Redesigning a minibinder against a Rothia tail assembly chaperone

The target was a tail assembly chaperone from Rothia: MTKKVAAEPVVDLPEFTELDGHDLLIAPWELKTGQRTRLAGRLNVIRQLSEKHGEDSLEAMDGIADLLDFVSEHYATDPGAWEDWARDKQLDALVTLVGAYMQASGKSQPSSNQR

The starting minibinder was: SEEVERALRKIRRKLRIILVGKLDMYLDMFQNGLSEEIERAFRRFLRRLRRAKRRFYRAVRNGASAEELERHEREFYRLLREIRRLKRAARESQ

Predicted complex (target, then binder):
């Protein structure tokens, strides 16, 4: 018999709604198919630039900057508030938020939001 | 100092590589899904990365020597290797 189902510590689950900045974006479960596809397309451009020019290339970094500008323009509920908040954030935190955003957009509305 | 600046440049380079790898993993999660094993490893990776970055930025604020920064660089190198491994594992599972 395997060990009982003890709750192993789930220390780092980057659920979108637990991340700083999540409330500055259009709710991910409300995104239309085209909006989700465009986000995935931007990540795919970064992948292609990385494969062609290197993971540490300026081209890949420019792609990430373009992704963040795209998010600000099309997914932020208030682009000014997004830019003010984002100004002092580490790039990695912004990327993590966008990654979690995409992950959440591929799922049904969280059950905790249903009454 | 120049030694400190050199160490910082090496760390920033590794952080860029890690950043791209994270985006690749999120893209794979979105497009194809990840096995439970790979997803758990990725979540553990994200936790390690967050801790490593907190320690690194704290050290920079406190005026870390080049020697201290080289220790942080080694941890980021380990994380870089891990994200590359996860990327390969995700691709092979498709």
């Amino acid at each position: 018999m395997t060990k009982k189902v003890a709750a192993e510590p789930v220390v780092d689950l980057p659920e979108f709604t637990e991340l700083d900045g999540h409330d500055l974006l259009i709710a991910p479960w409300e995104l239309k198919t085209g909006q989700r596809t465009r986000l995935a397309g931007r990540l795919n451009v970064i992948r292609q630039l990385s494969e062609k020019h290197g993971e540490d290339s300026l081209e890949a970094m420019d792609g990430i900057a373009d992704l963040l500008d795209f998010v600000s323009e099309h997914y932020a509920t208030d682009p000014g508030a997004w830019e003010d908040w984002a100004r002092d954030k580490q790039l990695d935190a912004l990327v993590t938020l966008v990654g979690a955003y995409m992950q959440a957009s591929g799922k049904s509305q969280p059950s905790s939001n249903q009454r | 100092s120049e030694e400190v600046e050199r160490a910082l440049r090496k760390i920033r380079r590794k952080l860029r590589i890690i950043l791209v790898g994270k985006l690749d993993m999120y893209l794979d999660m979105f497009q194809n899904g990840l096995s439970e094993e790979i997803e758990r490893a990725f979540r553990r990776f994200l936790r390690r990365l967050r801790r490593a970055k907190r320690r690194f930025y704290r050290a920079v604020r406190n005026g870390a020597s080049a020697e201290e920064l080289e220790r942080h660089e080694r941890e980021f190198y380990r994380l870089l290797r891990e994200i590359r491994r996860l990327k390969r594992a995700a691709r092979e599972s498709q």

All structures and binding effects here were computed, so read them as predictions rather than measurements.

The first design made the substitution L27Q in the binder's first helix, where Leu27 rested against target Ala40, Leu43, Asn44 and Arg47. Predicted binding was much weaker, so the starting sequence remained the template, the best design so far and the basis for the next. Gln27 hydrogen-bonded to the backbone of Ala40 but packed less extensively, probably a poor trade in this partly hydrophobic patch.

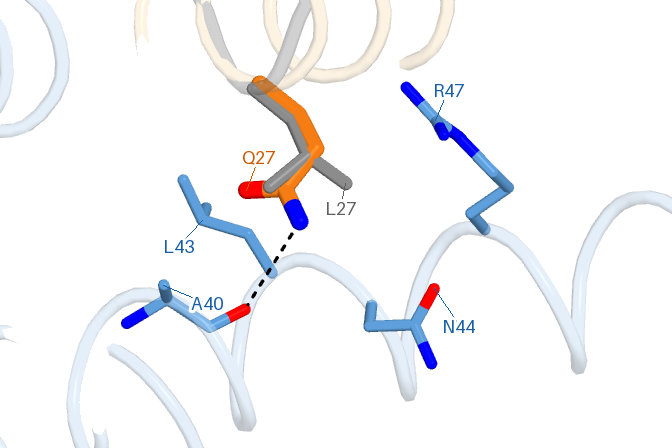
L27Q, with the old side chain in gray, the new one in orange, and target Ala40, Leu43, Asn44 and Arg47 in blue. In every panel, a dashed line is a polar contact in that particular model; a bond that most other predictions lack is treated as absent in the text.

One helical turn away, L23W replaced a leucine nestled among target Leu43, Ile46, Ile64 and Val95. The modelled interface deteriorated sharply. The binder could not be placed reliably, though a plausible explanation is that tryptophan was too bulky for this hydrophobic pocket.

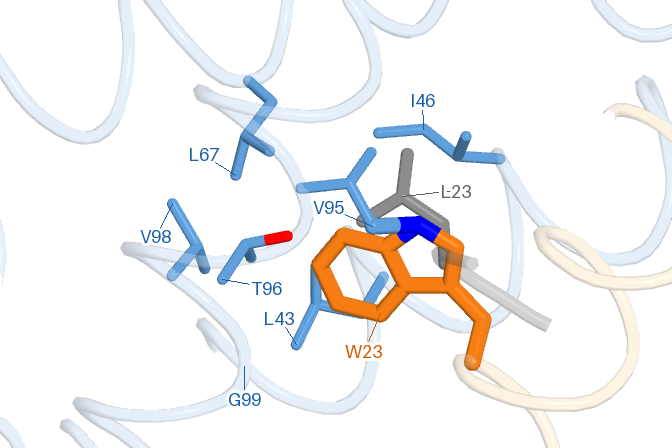
L23W among target Leu43, Ile46, Leu67 and Val95.

The next design paired L27I with R43P. Binder Leu27 lay on the patch around target Leu43, while Arg43, in the binder's second helix, touched target Leu13 and sat near Lys107. The pair was predicted to weaken binding greatly, and no dependable bound structure emerged. Proline disrupts helices and isoleucine branches close to the backbone, so either could have been responsible.

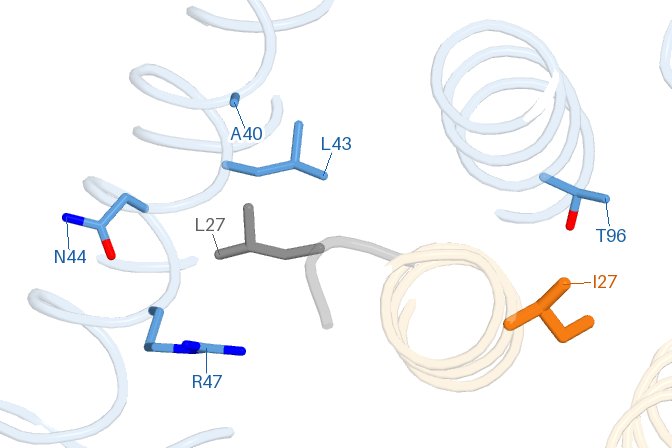
L27I overlaid on the template's pose, near target Ala40, Leu43, Asn44 and Arg47.

L19F and L49N also came together. Leu19, in the first helix, contacted target Ile64, Leu91, Asp92 and Val95, whereas Leu49, in the second, only grazed Asp92. Predicted binding was far weaker, and the binder's position was uncertain. Crowding by the phenylalanine ring was a possible cause, but this design did not separate the substitutions.

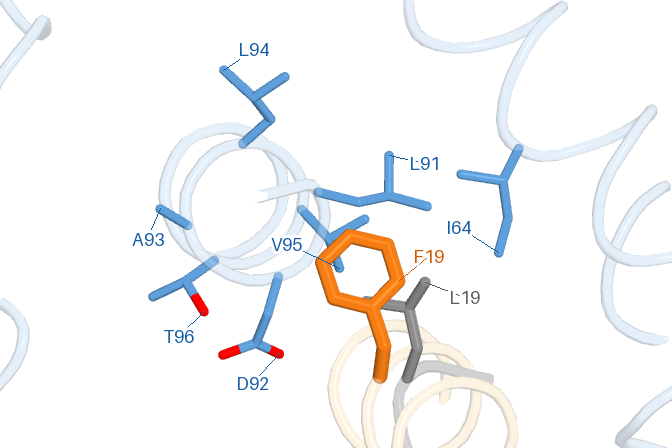
L19F overlaid on the template's pose, near target Ile64, Leu91, Asp92 and Val95.

I17N and R43N introduced asparagines where binder Ile17 lay against target Glu55 and Asp56, and where binder Arg43 met Leu13. The modelled interface deteriorated. Asn17 hydrogen-bonded to the target backbone at Asp56, and Asn43 did so at Val11 and Leu13. These bonds may not have repaid the cost of stripping water from polar groups, although neither substitution could be blamed individually.

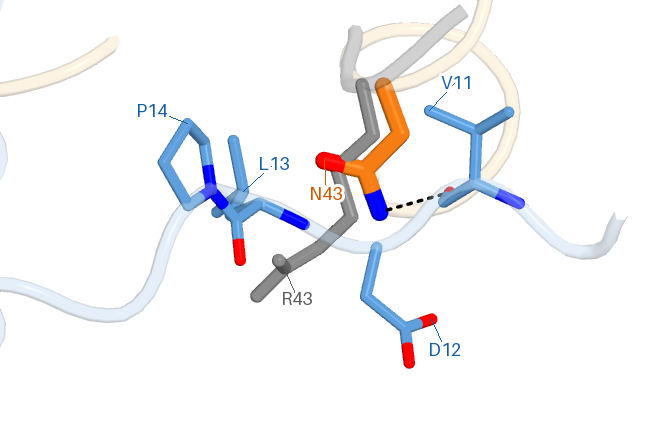
R43N beside target Val11, Asp12, Leu13 and Pro14.

Another design combined V20K with R84D. Binder Val20 lightly brushed target Ser50, Glu55, Ala60, Met61 and Ile64, and Arg84, in the third helix, formed a salt bridge with Glu55. Binding was predicted to be much weaker, with no trustworthy arrangement of the complex. Partly burying a lysine could have been costly, as could facing Glu55 with another negative charge.

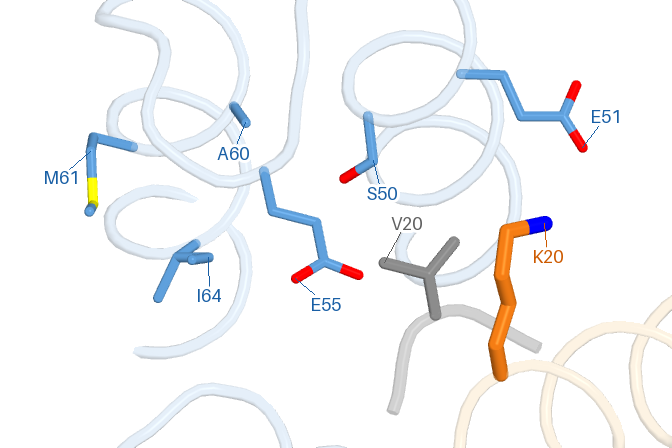
V20K near target Ser50, Glu55, Ala60, Met61 and Ile64.

L19W changed only the binder leucine that touched target Ile64, Leu91, Asp92 and Val95. This was predicted to weaken binding severely, and the binder again had no reliable placement. Together with the earlier phenylalanine design, it suggested that position 19 lacked room for an aromatic ring.

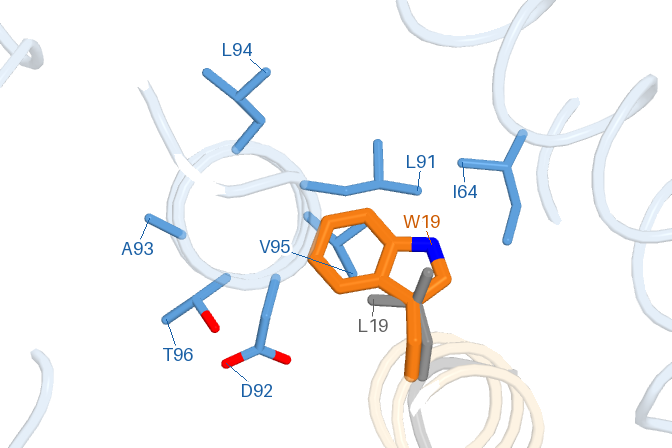
L19W overlaid on the template's pose, near target Ile64, Leu91, Asp92 and Val95.

Y26F and K53H were next applied to the starting sequence. Tyr26, in the first helix, lay over target Gly99, while Lys53, in the second, hydrogen-bonded to Gln90 and formed a salt bridge with Asp92. The modelled interface improved, and this design became the template. Phe26 stayed on Gly99 and His53 leaned against Gln90, without the salt bridge. Shedding the tyrosine hydroxyl may have made the ring easier to bury, but the gain belonged to the pair.

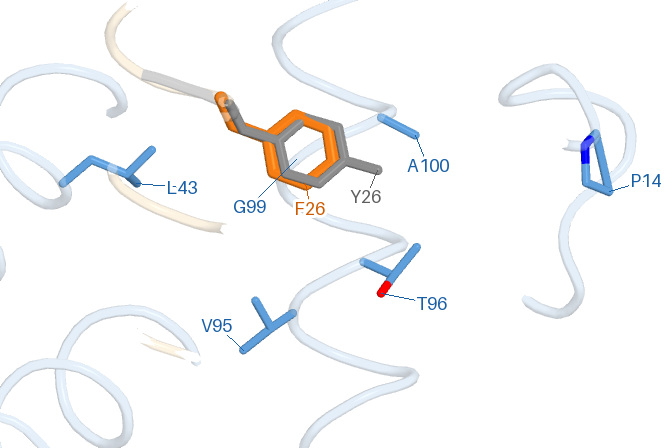
Y26F near target Val95, Thr96, Gly99 and Ala100.

On this template, L27I was combined with E39A. Binder Leu27 still contacted target Ala40, Leu43, Asn44 and Arg47, and Glu39, in the second helix, just reached Gln103 and Lys107. Predicted binding was much weaker. Ile27 no longer touched Ala40, and Ala39 made no consistent contact. Leucine's shape seemed important, as in the earlier designs at position 27, though losing the glutamate may also have mattered.

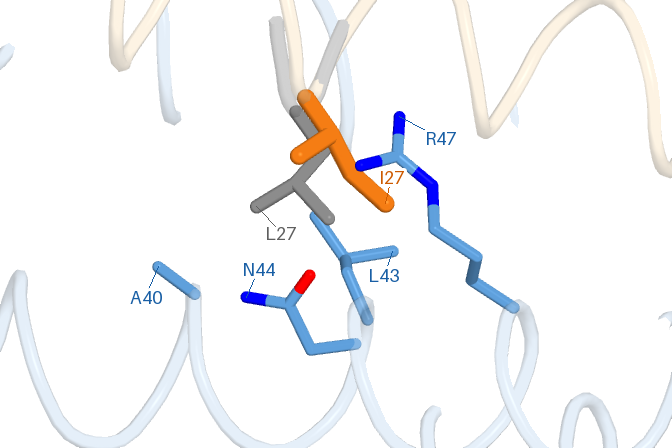
L27I against target Ala40, Leu43, Asn44 and Arg47.

L49N then returned on its own, replacing the binder leucine that skimmed target Asp92. Predicted binding was stronger, and the substitution joined the template. Asn49 hydrogen-bonded to Asp92, and its amide probably suited that charged neighbor better than a hydrocarbon did. This pointed toward L19F as the trouble in the earlier pairing, although the template had since changed.

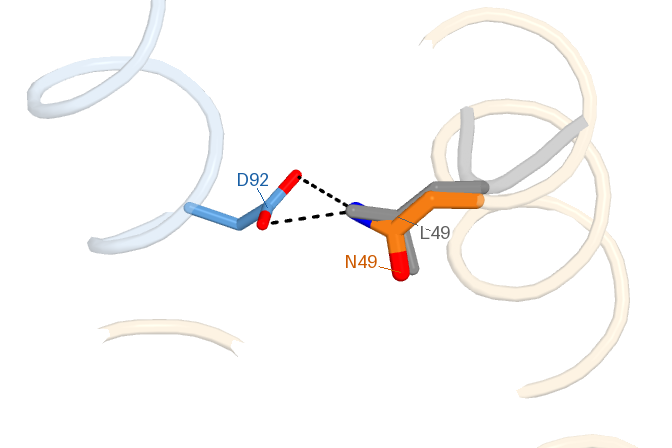
L49N beside target Asp92.

R43A trimmed the binder arginine that now touched target Asp12 and Leu13 and remained close to the positively charged Lys107. The modelled interface improved, so Ala43 was carried forward. It sat against target Val11, Asp12 and Leu13, while binder Met29, Glu39 and Phe42 all gained contact with Leu13. Alanine likely relieved charge repulsion and let this target loop settle closer. It also favors helices, unlike the proline and asparagine tried here in paired designs.

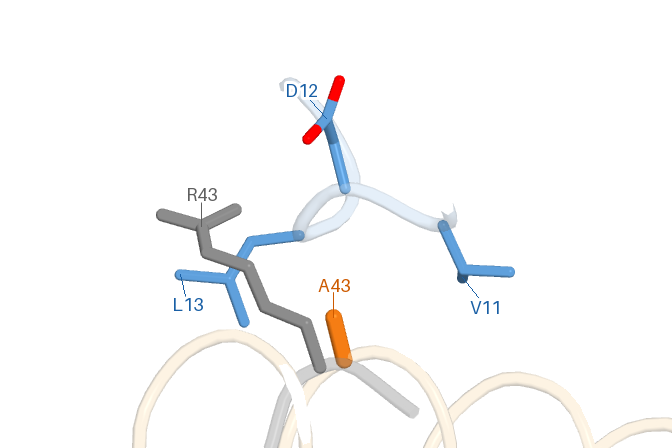
R43A beside target Val11, Asp12 and Leu13.

In the first helix, K22Y replaced a lysine that formed a salt bridge with target Asp92 and hydrogen-bonded to its backbone and to Thr96. The substitution was predicted to weaken binding. Tyr22 kept those hydrogen bonds and added contact with Val95, but the salt bridge disappeared, as did the bond from binder Asn49 to Asp92. Extra packing apparently could not make up for those polar interactions.

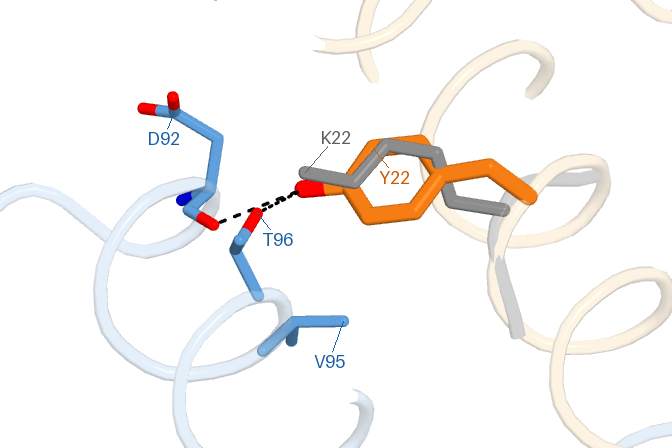
K22Y near target Asp92, Val95 and Thr96.

R47E reversed the charge of the binder's own Arg47, a second-helix residue in glancing contact with target Val11. Predicted binding was about the same, and the template kept its arginine. Glu47 was just as peripheral, which probably explains why the charge mattered so little.

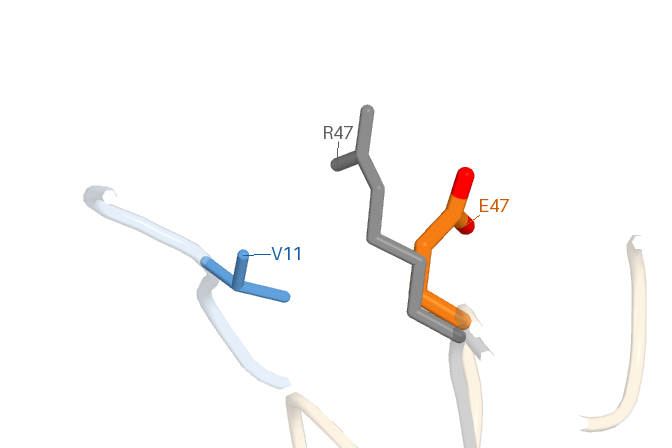
R47E near target Val11.

F26L exchanged the binder ring that lay on target Gly99 and Gln103, at a position also linked to Gln103 by a backbone hydrogen bond. The modelled interface deteriorated markedly. Leu26 touched Leu13 and Gly99 but lost Gln103, and binder Glu39 and Phe42 no longer packed against Leu13. A flat ring may cover the shallow surface over a glycine better than a branched side chain can.

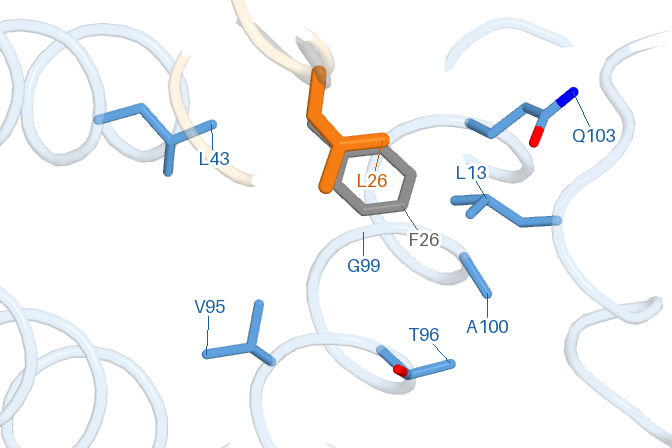
F26L near target Leu13, Gly99 and Gln103.

L19V shortened the binder side chain lying against target Ile64, Leu91 and Val95. This left predicted binding essentially unchanged, and Leu19 stayed. Val19 gave up Ile64, retained Leu91 and Val95, and picked up Asp92. The site seemed to accept a smaller aliphatic residue far more readily than a large aromatic one.

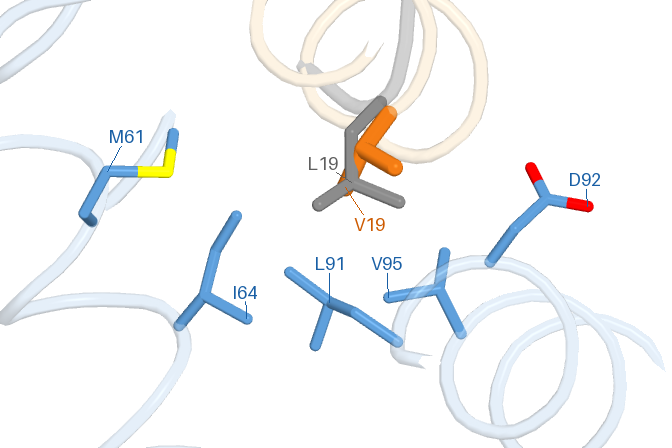
L19V among target Ile64, Leu91, Asp92 and Val95.

With F26V, valine took the place of the binder ring over target Gly99 and Gln103. Predicted binding was weaker. Val26 contacted Leu43, Gly99 and Met102 but, like leucine, lost the interactions with Gln103. That again suggested a preference for a ring, although the contacts did not clearly explain why valine cost less than leucine.

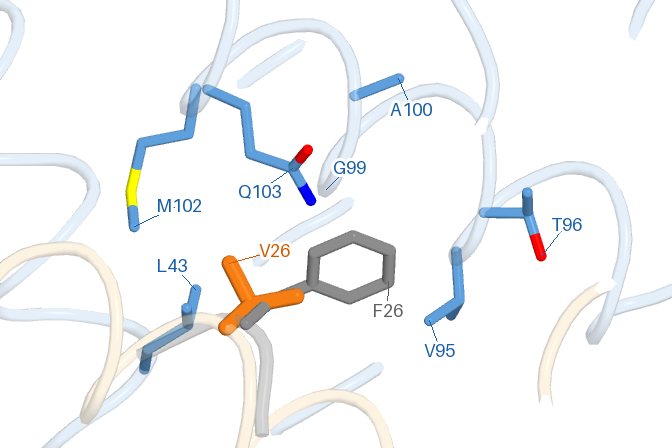
F26V near target Leu43, Gly99, Met102 and Gln103.

E39V and H53L both altered the second helix, where the template's Glu39 touched target Leu13 and its His53 now rested on Asp92. Together they were predicted to weaken binding substantially. Val39 still reached Leu13, but Leu53 had no lasting contact, and hydrogen bonds from binder Lys22 and Asn49 to Asp92 were lost. Binder Asp24 also stopped packing against target Arg47. Leucine may have unsettled the polar cluster around Asp92, though its effect was not isolated.

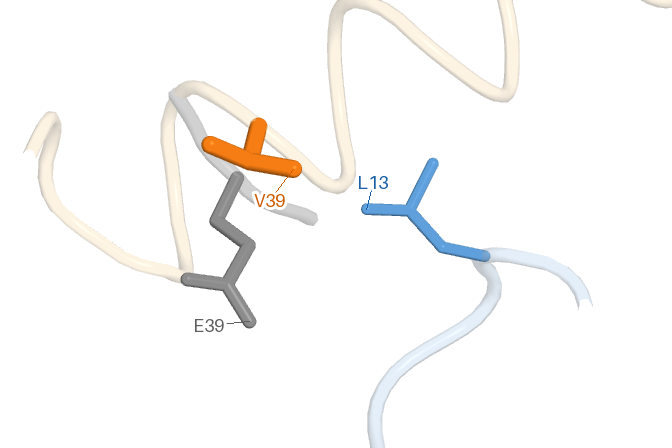
E39V beside target Leu13.

R16N replaced a first-helix arginine that lay along target Asp56 and Met61 and hydrogen-bonded to the Asp56 backbone. The modelled interface held roughly steady, and the substitution was not adopted. Asn16 touched both residues without the hydrogen bond, suggesting that this bond contributed little.

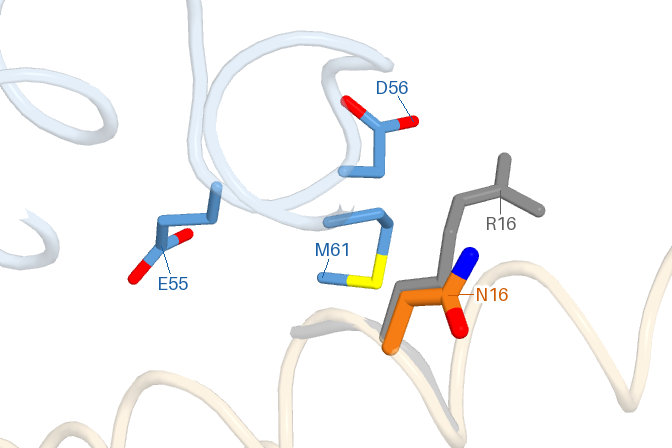
R16N near target Glu55, Asp56 and Met61.

Y57E put a glutamate where the second helix's Tyr57 leaned on target Gln90. There was little change in predicted binding, so the template stood. Glu57 kept the contact and added a hydrogen bond to Gln90, perhaps one that merely replaced bonds to water.

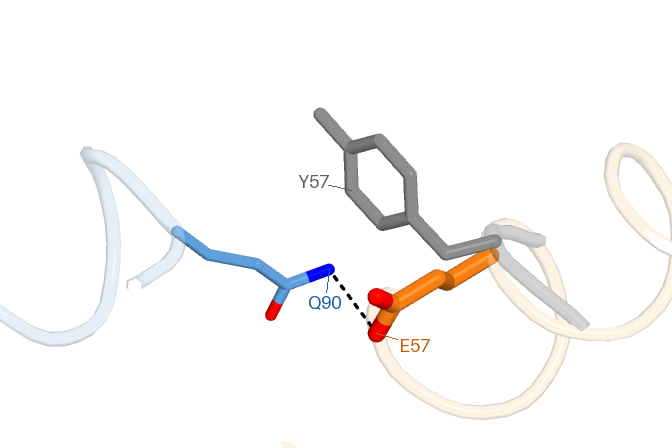
Y57E beside target Gln90.

The best design overall carried Y26F, R43A, L49N and K53H. Its interface was modelled with confidence, and its predicted binding was far stronger than that of the starting minibinder.

Its sequence was: SEEVERALRKIRRKLRIILVGKLDMFLDMFQNGLSEEIERAFARFLRRNRRAHRRFYRAVRNGASAEELERHEREFYRLLREIRRLKRAARESQ

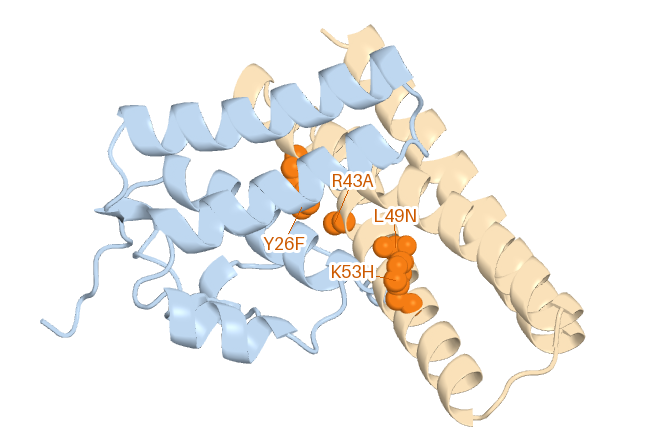
The final complex, with the target in pale blue, the binder in pale orange, and the side chains from Y26F, R43A, L49N and K53H as orange spheres.

Against this target, the predictions favored a first helix with closely fitted hydrophobic side chains. That meant leucine at binder position 23 for the pocket of target Leu43, Ile46, Ile64 and Val95, leucine at 27 reaching Ala40, and leucine or valine at 19. Position 26 did best with an aromatic ring over target Gly99 and Gln103.

Around that core, they favored polar partners for target Asp92: lysine at binder position 22, asparagine at 49 and histidine at 53, the last introduced only alongside Phe26. A small, helix-friendly alanine at 43 suited the target loop around Leu13. The best design also retained salt bridges from binder Asp24 and Asp28 to target Arg47, from binder Arg13 to target Asp56, and from binder Arg84 and Lys87 to target Glu55, though none was tested alone.

The predictions argued against large aromatics at binder positions 19 and 23, glutamine and probably isoleucine at 27, aliphatic replacements at 26, and trading the polar contacts with target Asp92 for hydrophobic bulk. Proline at 43, lysine at 20 and aspartate at 84 were suspect, but appeared only in pairs. Binder positions 16, 47 and 57 each tolerated the one substitution tried, making them the likeliest places to vary with little change in predicted binding.